# Reading a minibinder's interface with the peptidase ImmA

The surface this binder covers is a patch of helices and loops where proline, leucine and isoleucine side chains lie between an acidic loop and a cluster containing arginine and lysine. It belongs to ImmA, a zinc-dependent M78 family peptidase from Bacteroidota, and the sequence may represent just one domain. Every structure here is generated by a model, and every effect on binding is predicted from those structures, not measured.

Target sequence: MDINFRMLPLARESRGMTQLELVTKVPNLSQGNYSRMEKGLLPIPKETLDNISSVLNFPVSFFCYSKLYTDTAEYFYRKRVTMPKKELIKLEANFDIIRIWLEQLLGDVEVPDLSLPTIEVEGNNTPEEIARKIRYAMGIPKGPIDKLVRVIEQHGILVYFLRQSPDKFDGTTIITYSGQRIIVINDNLPNYRKRFTIAHEFGHVTMHLPYSPITEPYRDVENEADRFAAEFLMPEMDIRRDLIRFKYSLLTDLKRYWKVSKAALIRRAYDLKFIDQSKYTFMMIELSRYGERRQENSDVDLDHPLILAQIIKIYGEQLNYDKQDIYNMISISPDDFDFYILGKDKETKKLRIVI

Starting binder: GIEELLEKMEKLLKKIAEELDDDDDDGDELYFEKQMKYNFFRKQARKLRERGGDDDDEDYKKVFKRLKKKFEEFEEEFEKRR

Predicted starting complex, target first:
């Protein structure tokens, strides 16, 4: 049994622990020796690994995972927000661990085929033109997108709502070692922000995999993803009639129909030149006056991801796995399985089943 | 044999994709259940074909018969839900 020393910091960081905090909870382990173990400079004794496994609540087999992971997708979210380094390290560890678990679940169960092209932003292929081509390729009818998560998952891209996310995290795109694209969204966001963030990350999947800041340092991929998302959710040809006589009083009805924020509608009207800067500023002041600038008073509909639940169902129904079989297969604790895979709250207690 | 089973699975996957356009909200979970279970059976059938077995291989025949039976049971359940 070969220990992958790189899994040690991953497990510890996912729990938000420093090396000192961990060694304080593990008998007969100094921080200096543990630091060398994390770097692969000292072997880790079995008893020490068993204690670390218990303290961090990861099965011992987690530390034997042999595949390397990539960090390519994390670059996009860092440019949008600033957060404390400790929170960022924990968040990135959680992305990597989710990637590892999903990679293993996808070994015997397939998701829908990835059926959409990657399209470069160049020449006449603006982000807006790409959004129109992608809507057409996906068969999305004119107007708002009713089932946003469904149309994305149906084309082979997983959507995952990450619970207990930091407030400053909106979303990111991660890729498993086998190439599965996963859009990760902060579950605490209101649905109007989830919708725009999903569309923004879908823009990255469509236009920016791959992208390198070294070879294209002046390209503003976040602007491109925003432009894609706006056109994808609110196609100009479809929303034009609603913006010609655009007034603040129409925002509640338009928000319900288009399933976007009032702020996004005001911005769309400005960007498409149906209102000027003065009217844009006036409407944003009105949002603030009604207490809706930071969080709007009503939400919109959003469908939930379905593929992960179906993967688990297939393991149970078609492969006859019980939960313990899945825990062993993907090296996940029962608590983490309930929380991250089944979506149950951490305070959920086991219920005794009476025959 | 296996090539006929794979062709049937491909046709059913195409049919499921077409029927999605006709369903309402209740159909989303059913769509993914059907699509992903047919994909699962297709993957198992492809794995069996890549093994390179035939009628003389007792393990191949046992696995093929079980796979075909499970697929046919699911196909029958799908038709009843229409």
């Amino acid at each position: 049994m070969d220990i992958n020393f790189r899994m040690l910091p991953l497990a510890r960081e996912s729990r938000g622990m420093t090396q000192l905090e961990l060694v304080t909870k593990v008998p007969n382990l100094s921080q200096g020796n543990y630091s060398r173990m994390e770097k692969g400079l000292l072997p880790i004794p079995k008893e020490t690994l068993d204690n670390i496994s218990s303290v961090l609540n990861f099965p011992v087999s987690f530390f034997c995972y042999s595949k390397l992971y990539t960090d390519t997708a994390e670059y996009f979210y860092r440019k949008r927000v600033t957060m404390p380094k400790k929170e960022l390290i924990k968040l990135e560890a959680n992305f990597d661990i989710i990637r590892i678990w999903l990679e293993q679940l996808l070994g015997d169960v397939e998701v829908p085929d990835l059926s959409l092209p990657t399209i470069e932003v160049e020449g006449n292929n603006t982000p807006e033109e790409i959004a129109r081509k992608i809507r057409y390729a996906m068969g999305i009818p004119k107007g708002p997108i009713d089932k946003l998560v469904r149309v994305i998952e149906q084309h082979g891209i997983l959507v995952y709502f990450l619970r207990q996310s930091p407030d400053k995290f909106d979303g990111t795109t991660i890729i498993t070692y086998s190439g599965q694209r996963i859009i990760v969204i902060n579950d605490n966001l209101p649905n109007y922000r989830k919708r725009f963030t999903i569309a923004h990350e879908f823009g990255h999947v469509t236009m920016h995999l791959p992208y390198s800041p070294i070879t294209e340092p002046y390209r503003d991929v976040e602007n491109e993803a925003d432009r894609f998302a706006a056109e994808f959710l609110m196609p100009e040809m479809d929303i034009r009639r609603d913006l010609i006589r655009f007034k603040y009083s129409l925002l509640t009805d338009l928000k319900r129909y288009w399933k976007v924020s009032k702020a996004a509608l005001i911005r769309r009207a400005y960007d498409l030149k149906f209102i000027d800067q003065s009217k844009y500023t006036f409407m944003m002041i009105e949002l603030s006056r009604y207490g809706e600038r930071r969080q709007e008073n009503s939400d919109v509909d959003l469908d939930h991801p379905l593929i992960l639940a179906q993967i688990i169902k297939i393991y149970g129904e078609q492969l006859n796995y019980d939960k313990q079989d899945i825990y062993n297969m993907i090296s996940i604790s029962p608590d983490d399985f309930d929380f991250y895979i089944l979506g149950k709250d951490k305070e959920t207690k086991k219920l005794r089943i009476v025959i | 044999g296996i090539e006929e089973l794979l062709e049937k699975m491909e046709k059913l996957l195409k049919k499921i994709a077409e029927e999605l356009d006709d369903d309402d909200d209740d159909g989303d979970e059913l769509y993914f259940e059907k699509q992903m279970k047919y994909n699962f059976f297709r993957k198992q059938a492809r794995k069996l074909r890549e093994r390179g077995g035939d009628d003389d291989d007792e393990d191949y025949k046992k696995v093929f018969k079980r796979l075909k039976k499970k697929f046919e049971e699911f196909e029958e359940e799908f038709e009843k839900r229409r």

The binder has 82 residues, so every residue numbered above 100 belongs to the target. The starting design, initially the best design so far, meets the target with its second helix, setting Phe32, Met36 and Phe40 along the nonpolar patch.

1. Do D22S and K37N improve complementarity with the target? Yes, predicted binding improves greatly, and both changes are kept. Asn37 gives up the lysine's salt bridge to the target's Glu317, but stays against Ile314 and hydrogen-bonds to Gln318. Ser22, in a loop, grazes Arg150, where the aspartate had no steady contact. A shorter, neutral side chain may suit position 37, though either change could be responsible.

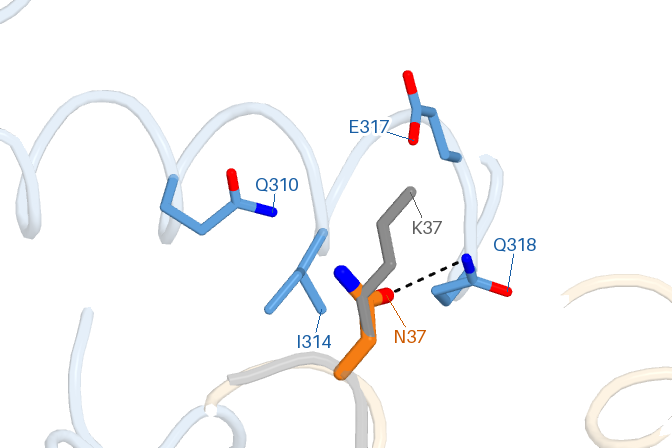
K37N near the target's Ile314, Glu317 and Gln318, with the old side chain gray, the new one orange and target residues blue. In every panel, a dashed line is a polar contact in that particular model; only those that persist from model to model count as bonds in the text.

2. How would binding shift if the best design so far took on E29L and Q35Y? It is predicted to weaken sharply, so the candidate is dropped. Leu29 rests on the target's Leu306 and Tyr35 on Pro112, just as their predecessors do. Greasier side chains find no new partners, and the contacts do not explain the loss.

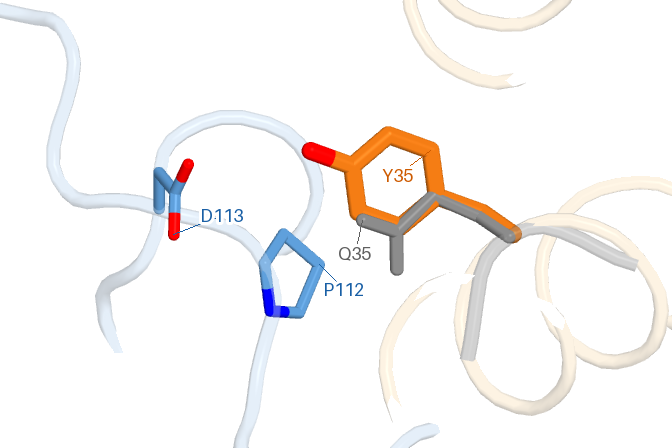
Q35Y beside the target's Pro112 and Asp113.

3. Does combining D28G with Y31E improve or worsen binding? It worsens predicted binding greatly, and neither change stays. The binder's Asp28 forms salt bridges with the target's Lys147 and Arg150, whereas glycine offers only a backbone hydrogen bond to Arg150. Glu31 loses the tyrosine's contacts with Arg150 and Gln154. This end of the helix probably suffers from the lost packing, and glycine may also loosen it.

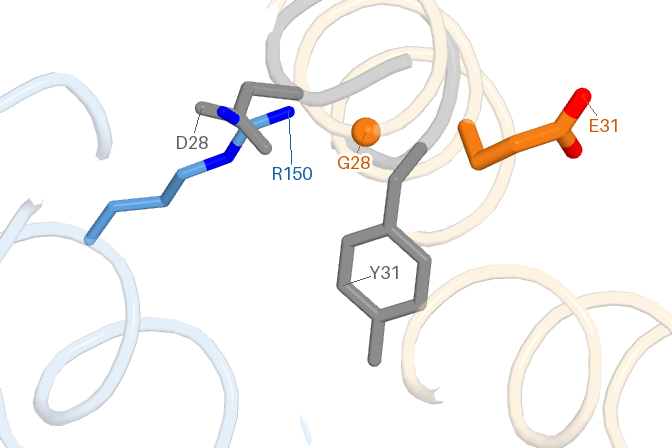
D28G and Y31E near the target's Arg150, with the old binder overlaid on the new pose.

4. Would S22M with D28H hurt the binder's grip? Yes, the modelled grip weakens, and the candidate is set aside. Met22 reaches the target's Pro141, while His28 trades the aspartate's salt bridges for a hydrogen bond to Gln154. The binder's Glu29, Tyr31 and Phe32 each lose a packing contact, which may outweigh the contacts gained.

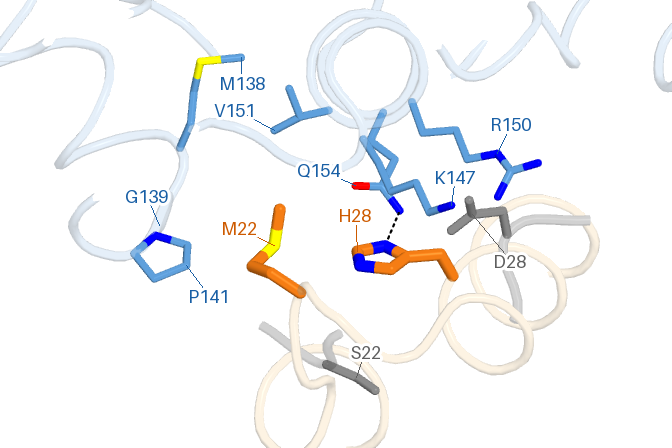
D28H and S22M among the target's Pro141, Lys147, Arg150 and Gln154.

5. Imagine the best design so far with only F32Y and F41L changed. How would its affinity compare? Predicted affinity is far lower, so both changes are discarded. Phe32 nestles among the target's Pro112, Arg150, Glu153, Gln154, Leu306 and Ile307, and Phe41 lies against Gln318. The candidate has no reliable placement on the target, so it is only an inference that tyrosine's hydroxyl fits this crowded pocket poorly.

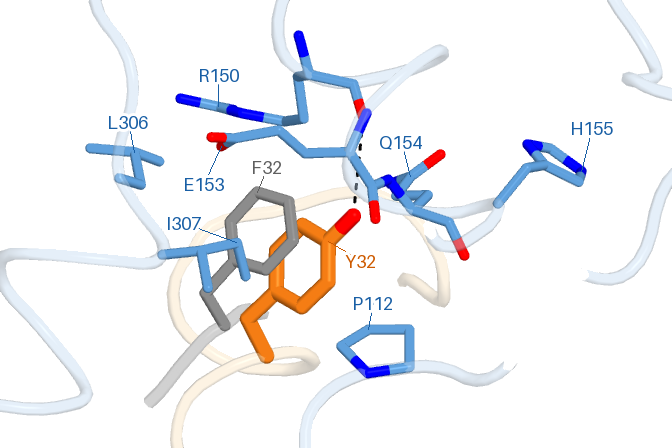
F32Y with the target's Pro112, Arg150, Glu153, Gln154, Leu306 and Ile307.

6. Do E19Y and F32Y make a better match to the target? No, predicted binding is much worse, and neither is kept. Again the model cannot place the binder with confidence. Glu19, in the first helix, has no steady target contact to lose, so suspicion falls on Tyr32, which this candidate shares with the previous one.

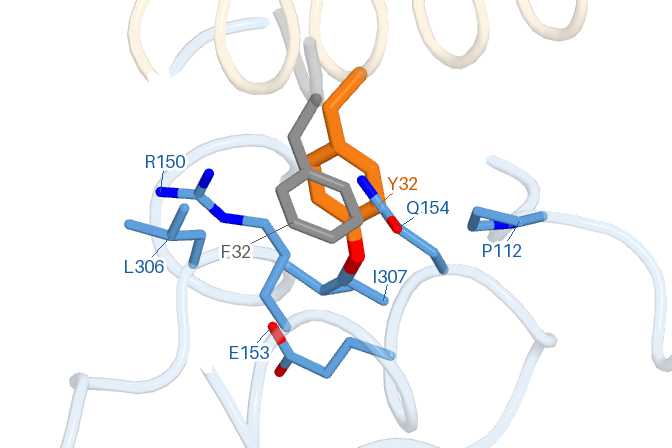
F32Y amid the target's Pro112, Glu153, Gln154, Leu306 and Ile307.

7. How would binding respond to M36A and K70I? It would likely weaken greatly, and the candidate is dropped. Met36 fills the space by the target's Pro112, Ile307 and Gln310, while Lys70, in the third helix, touches Gln318 and hydrogen-bonds to the backbone of Glu317. No dependable pose emerges, but alanine would plausibly leave a hollow, and isoleucine's side chain cannot make that bond.

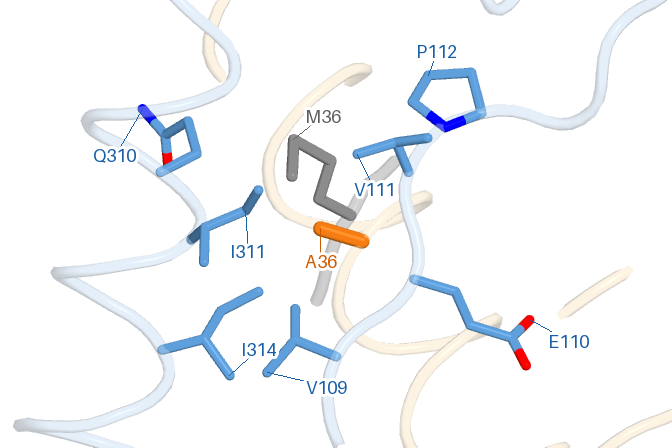
M36A near the target's Val111, Pro112, Gln310 and Ile311.

8. Do F32K, N39R and K43N together help or harm binding? They harm it greatly in the prediction, and none is retained. The pose is uncertain, but a lysine at 32 would bring charge into a partly nonpolar pocket. Asn43 may be too short to reach the target's Gly107 backbone and Glu110 as Lys43 does. Asn39 only brushes Glu110 and Val111, so arginine's effect there is unclear.

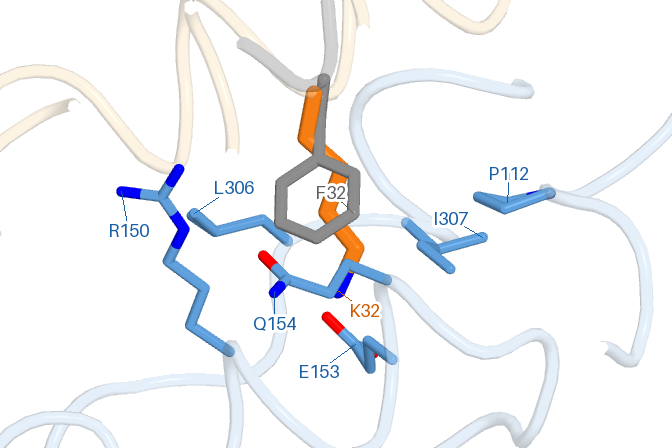
F32K by the target's Pro112, Leu306 and Ile307, with the candidate overlaid on the earlier design's pose.

9. Would D28A, F32M and R66K loosen the binder's hold? No, they are predicted to strengthen it, and this becomes the best design so far. Ala28 still leans on the target's Arg150 without the aspartate's salt bridges, and the binder's Asp25 now pairs with that arginine. Flexible, nonpolar Met32 keeps all the phenylalanine's partners except Arg150. Lys66 adds a hydrogen bond to the backbone of Gln318, and the binder's Arg42 and Arg46 gain salt bridges to Glu110. The three changes' contributions cannot be separated.

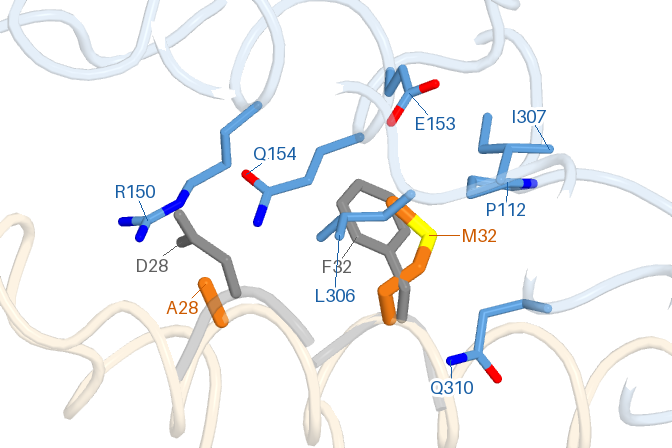
F32M and D28A with the target's Pro112, Arg150, Gln154, Leu306 and Ile307.

10. Suppose the best design so far carries A28K and R46I. How would its affinity compare? It is expected to be far lower, so neither change stays. The model finds no trustworthy pose. Lys28 would put positive charge near the target's Lys147 and Arg150, and Ile46 cannot keep the arginine's salt bridge to Glu110, so either could be costly.

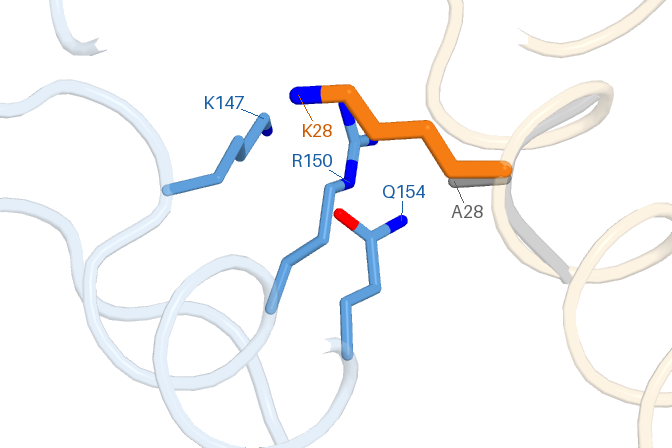
A28K near the target's Lys147, Arg150 and Gln154, with the candidate overlaid on the earlier design's pose.

11. Do M32R and N37I improve the fit? No, modelled binding falls steeply, and the candidate is dropped. Arg32 keeps the target's Pro112 and Ile307 and hydrogen-bonds to Gln310, but leaves Glu153, Gln154 and Leu306. Ile37 touches Gln318 without hydrogen-bonding and loses Ile314. The binder shifts, shedding contacts at Asp25, Ala28 and Glu29, perhaps because the pocket accommodates arginine poorly.

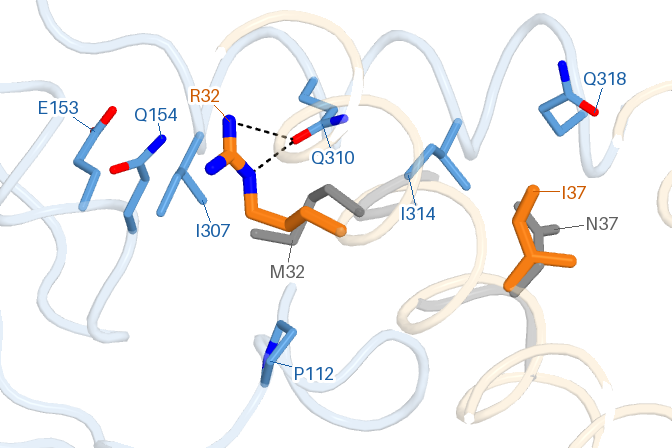
M32R and N37I near the target's Pro112, Ile307, Gln310 and Gln318, with the old binder overlaid on the new pose.

12. What would E33V and K43R do to binding? They would probably weaken it greatly, and both are discarded. Valine cannot reproduce Glu33's salt bridge with the target's Lys313, although it removes a negative charge near Glu317. Arginine keeps Lys43's charge, but its broader tip may fit less well by Gly107. With no convincing pose, both explanations are tentative.

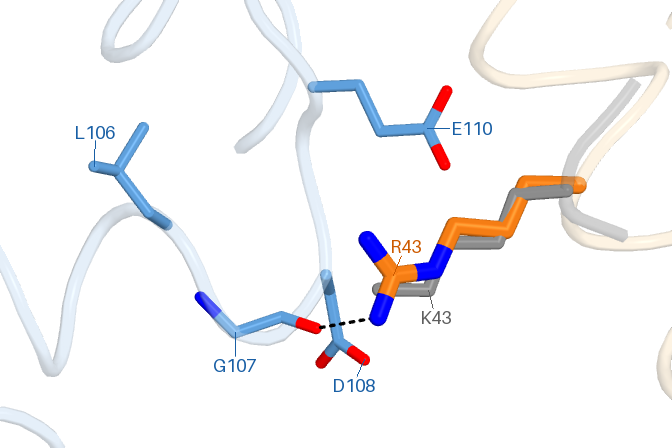
K43R beside the target's Gly107, Asp108 and Glu110.

13. Is binding better or worse with I16L and D55E? It is predicted to be better, and both changes carry forward. Neither position, one in the first helix and one in a loop, steadily touches the target before or after. Contacts do not explain the gain, which might come through the binder's own fold.

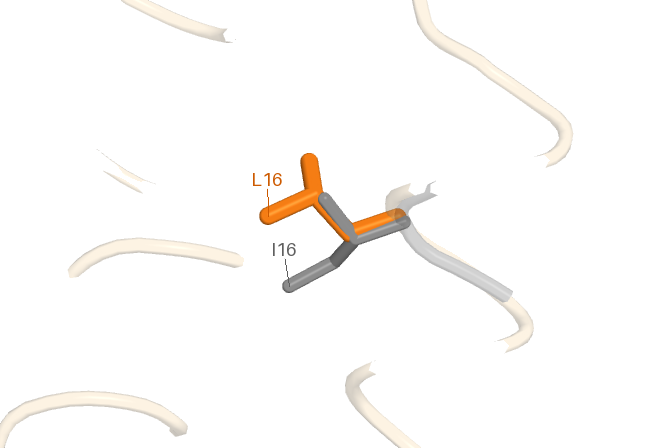
I16L, with no target residue close enough to be drawn.

14. Would A17E with N39Y weaken the grip? Yes, the computed grip is weaker, and the candidate is set aside. Position 17 stays clear of the target. Tyr39 spreads over Glu110, Val111 and Pro112, but gives up the asparagine's hydrogen bond to the Val111 backbone. The binder's Met32 also loses Pro112, Glu153 and Gln154, suggesting that the ring disturbs the packing nearby.

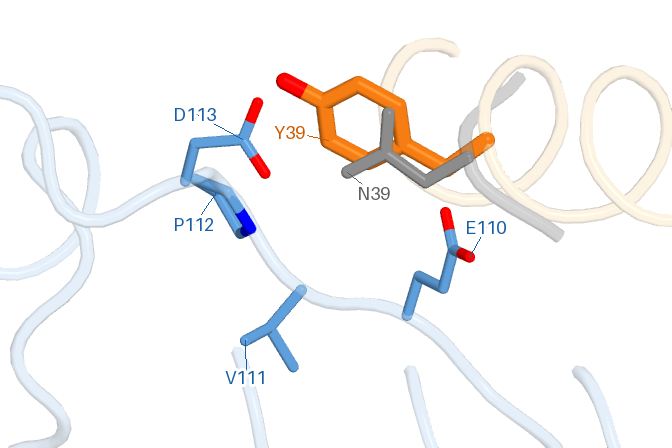
N39Y with the target's Glu110, Val111, Pro112 and Asp113.

15. Picture the best design so far with Y31T and K43H. Where would its affinity stand? Far lower, by prediction, so neither is kept. Threonine loses the tyrosine's contact with the target's Gln154. His43 touches Asp108 and hydrogen-bonds to Glu110, but lacks the lysine's bond to the Gly107 backbone. Both shorter side chains may fall short of useful partners.

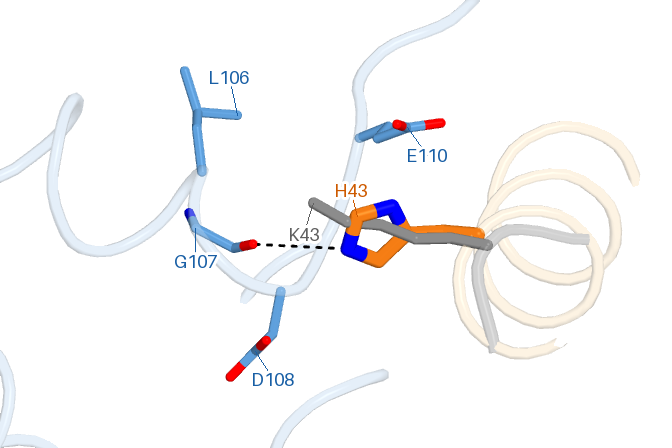
K43H beside the target's Gly107, Asp108 and Glu110.

16. Do K34V and N39Y improve complementarity? No, predicted binding worsens, and the candidate is dropped. Position 34 has no steady target contact either way. Tyr39 lies along Val111, Pro112 and Asp113, hydrogen-bonding to the backbone of Asp113 instead of Val111. The binder's Met32 again loses Pro112, strengthening the suspicion that tyrosine is too bulky at 39.

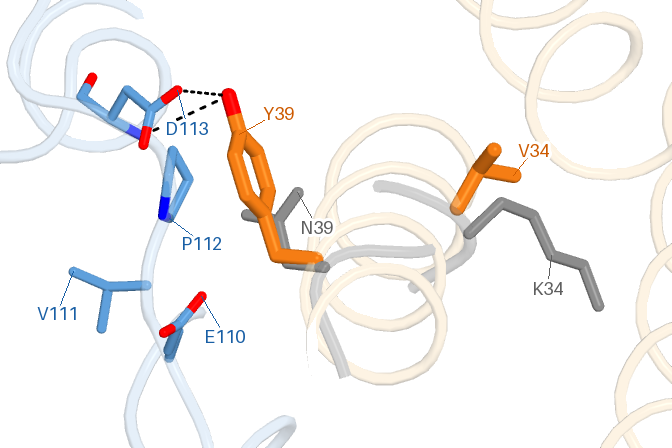
N39Y and K34V, with the target's Glu110, Val111, Pro112 and Asp113.

17. How would binding shift with L20G and F41Y? It would probably stay about the same, and the changes are not adopted. Gly20 gives up the leucine's glancing contacts with the target's Arg150 and Gln154. Tyr41 stays against Gln318 and adds a hydrogen bond to it, while the binder's Asn37 loses its own. The gains and losses may simply cancel.

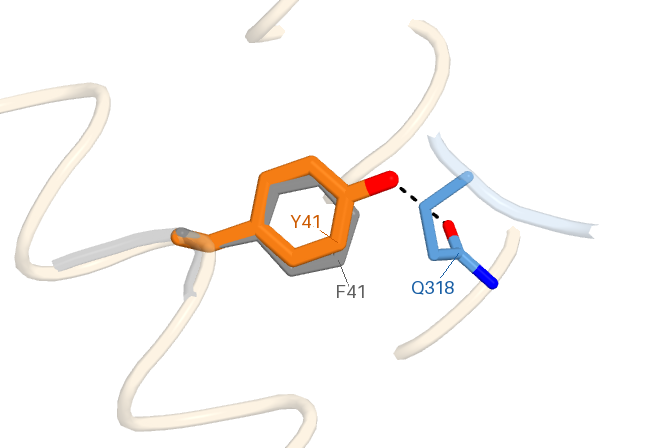
F41Y beside the target's Gln318.

The best design overall is candidate 13, carrying I16L, D22S, D28A, F32M, K37N, D55E and R66K. Its modelled interface is confident, and it is predicted to bind far better than the starting design.

Final binder: GIEELLEKMEKLLKKLAEELDSDDDDGAELYMEKQMNYNFFRKQARKLRERGGDEDDEDYKKVFKKLKKKFEEFEEEFEKRR

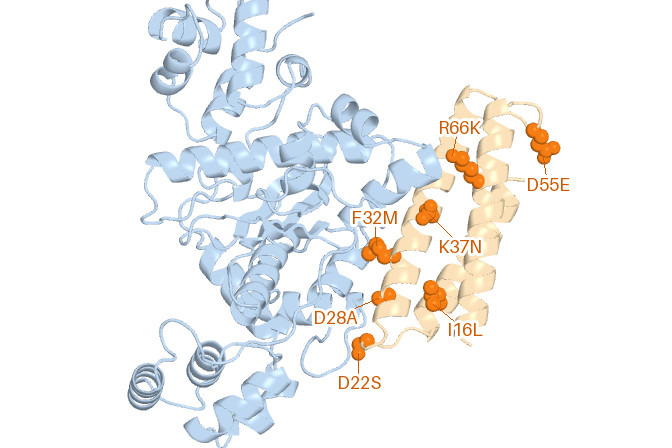
The final complex, with the target pale blue, the binder pale orange and side chains that differ from the start as orange spheres.

What does this target want from a binder? The predictions favor a helix with a nonpolar stripe: Met32 among the target's Pro112, Leu306 and Ile307, Met36 against Ile307 and Ile311, and Phe40, never varied here, against Ile314 and Leu319. Beside these, they favor a small alanine at 28 against Arg150, tyrosine at 31 against Gln154, and compact asparagines at 37 and 39 that hydrogen-bond to Gln318 and the Val111 backbone. Complementary charges line the edges, with the binder's Asp25 and Glu33 meeting Lys147 and Lys313, and its Arg42, Lys43, Arg46 and Lys47 facing the acidic loop from Asp108 to Asp113.

The predictions argue against tyrosine or a positive charge at 32, bulk at 39, glycine, histidine or lysine at 28, shrinking Tyr31 or Met36, and replacing Lys43. Since every candidate combines changes, these preferences are inferences, firmest where a pattern recurs.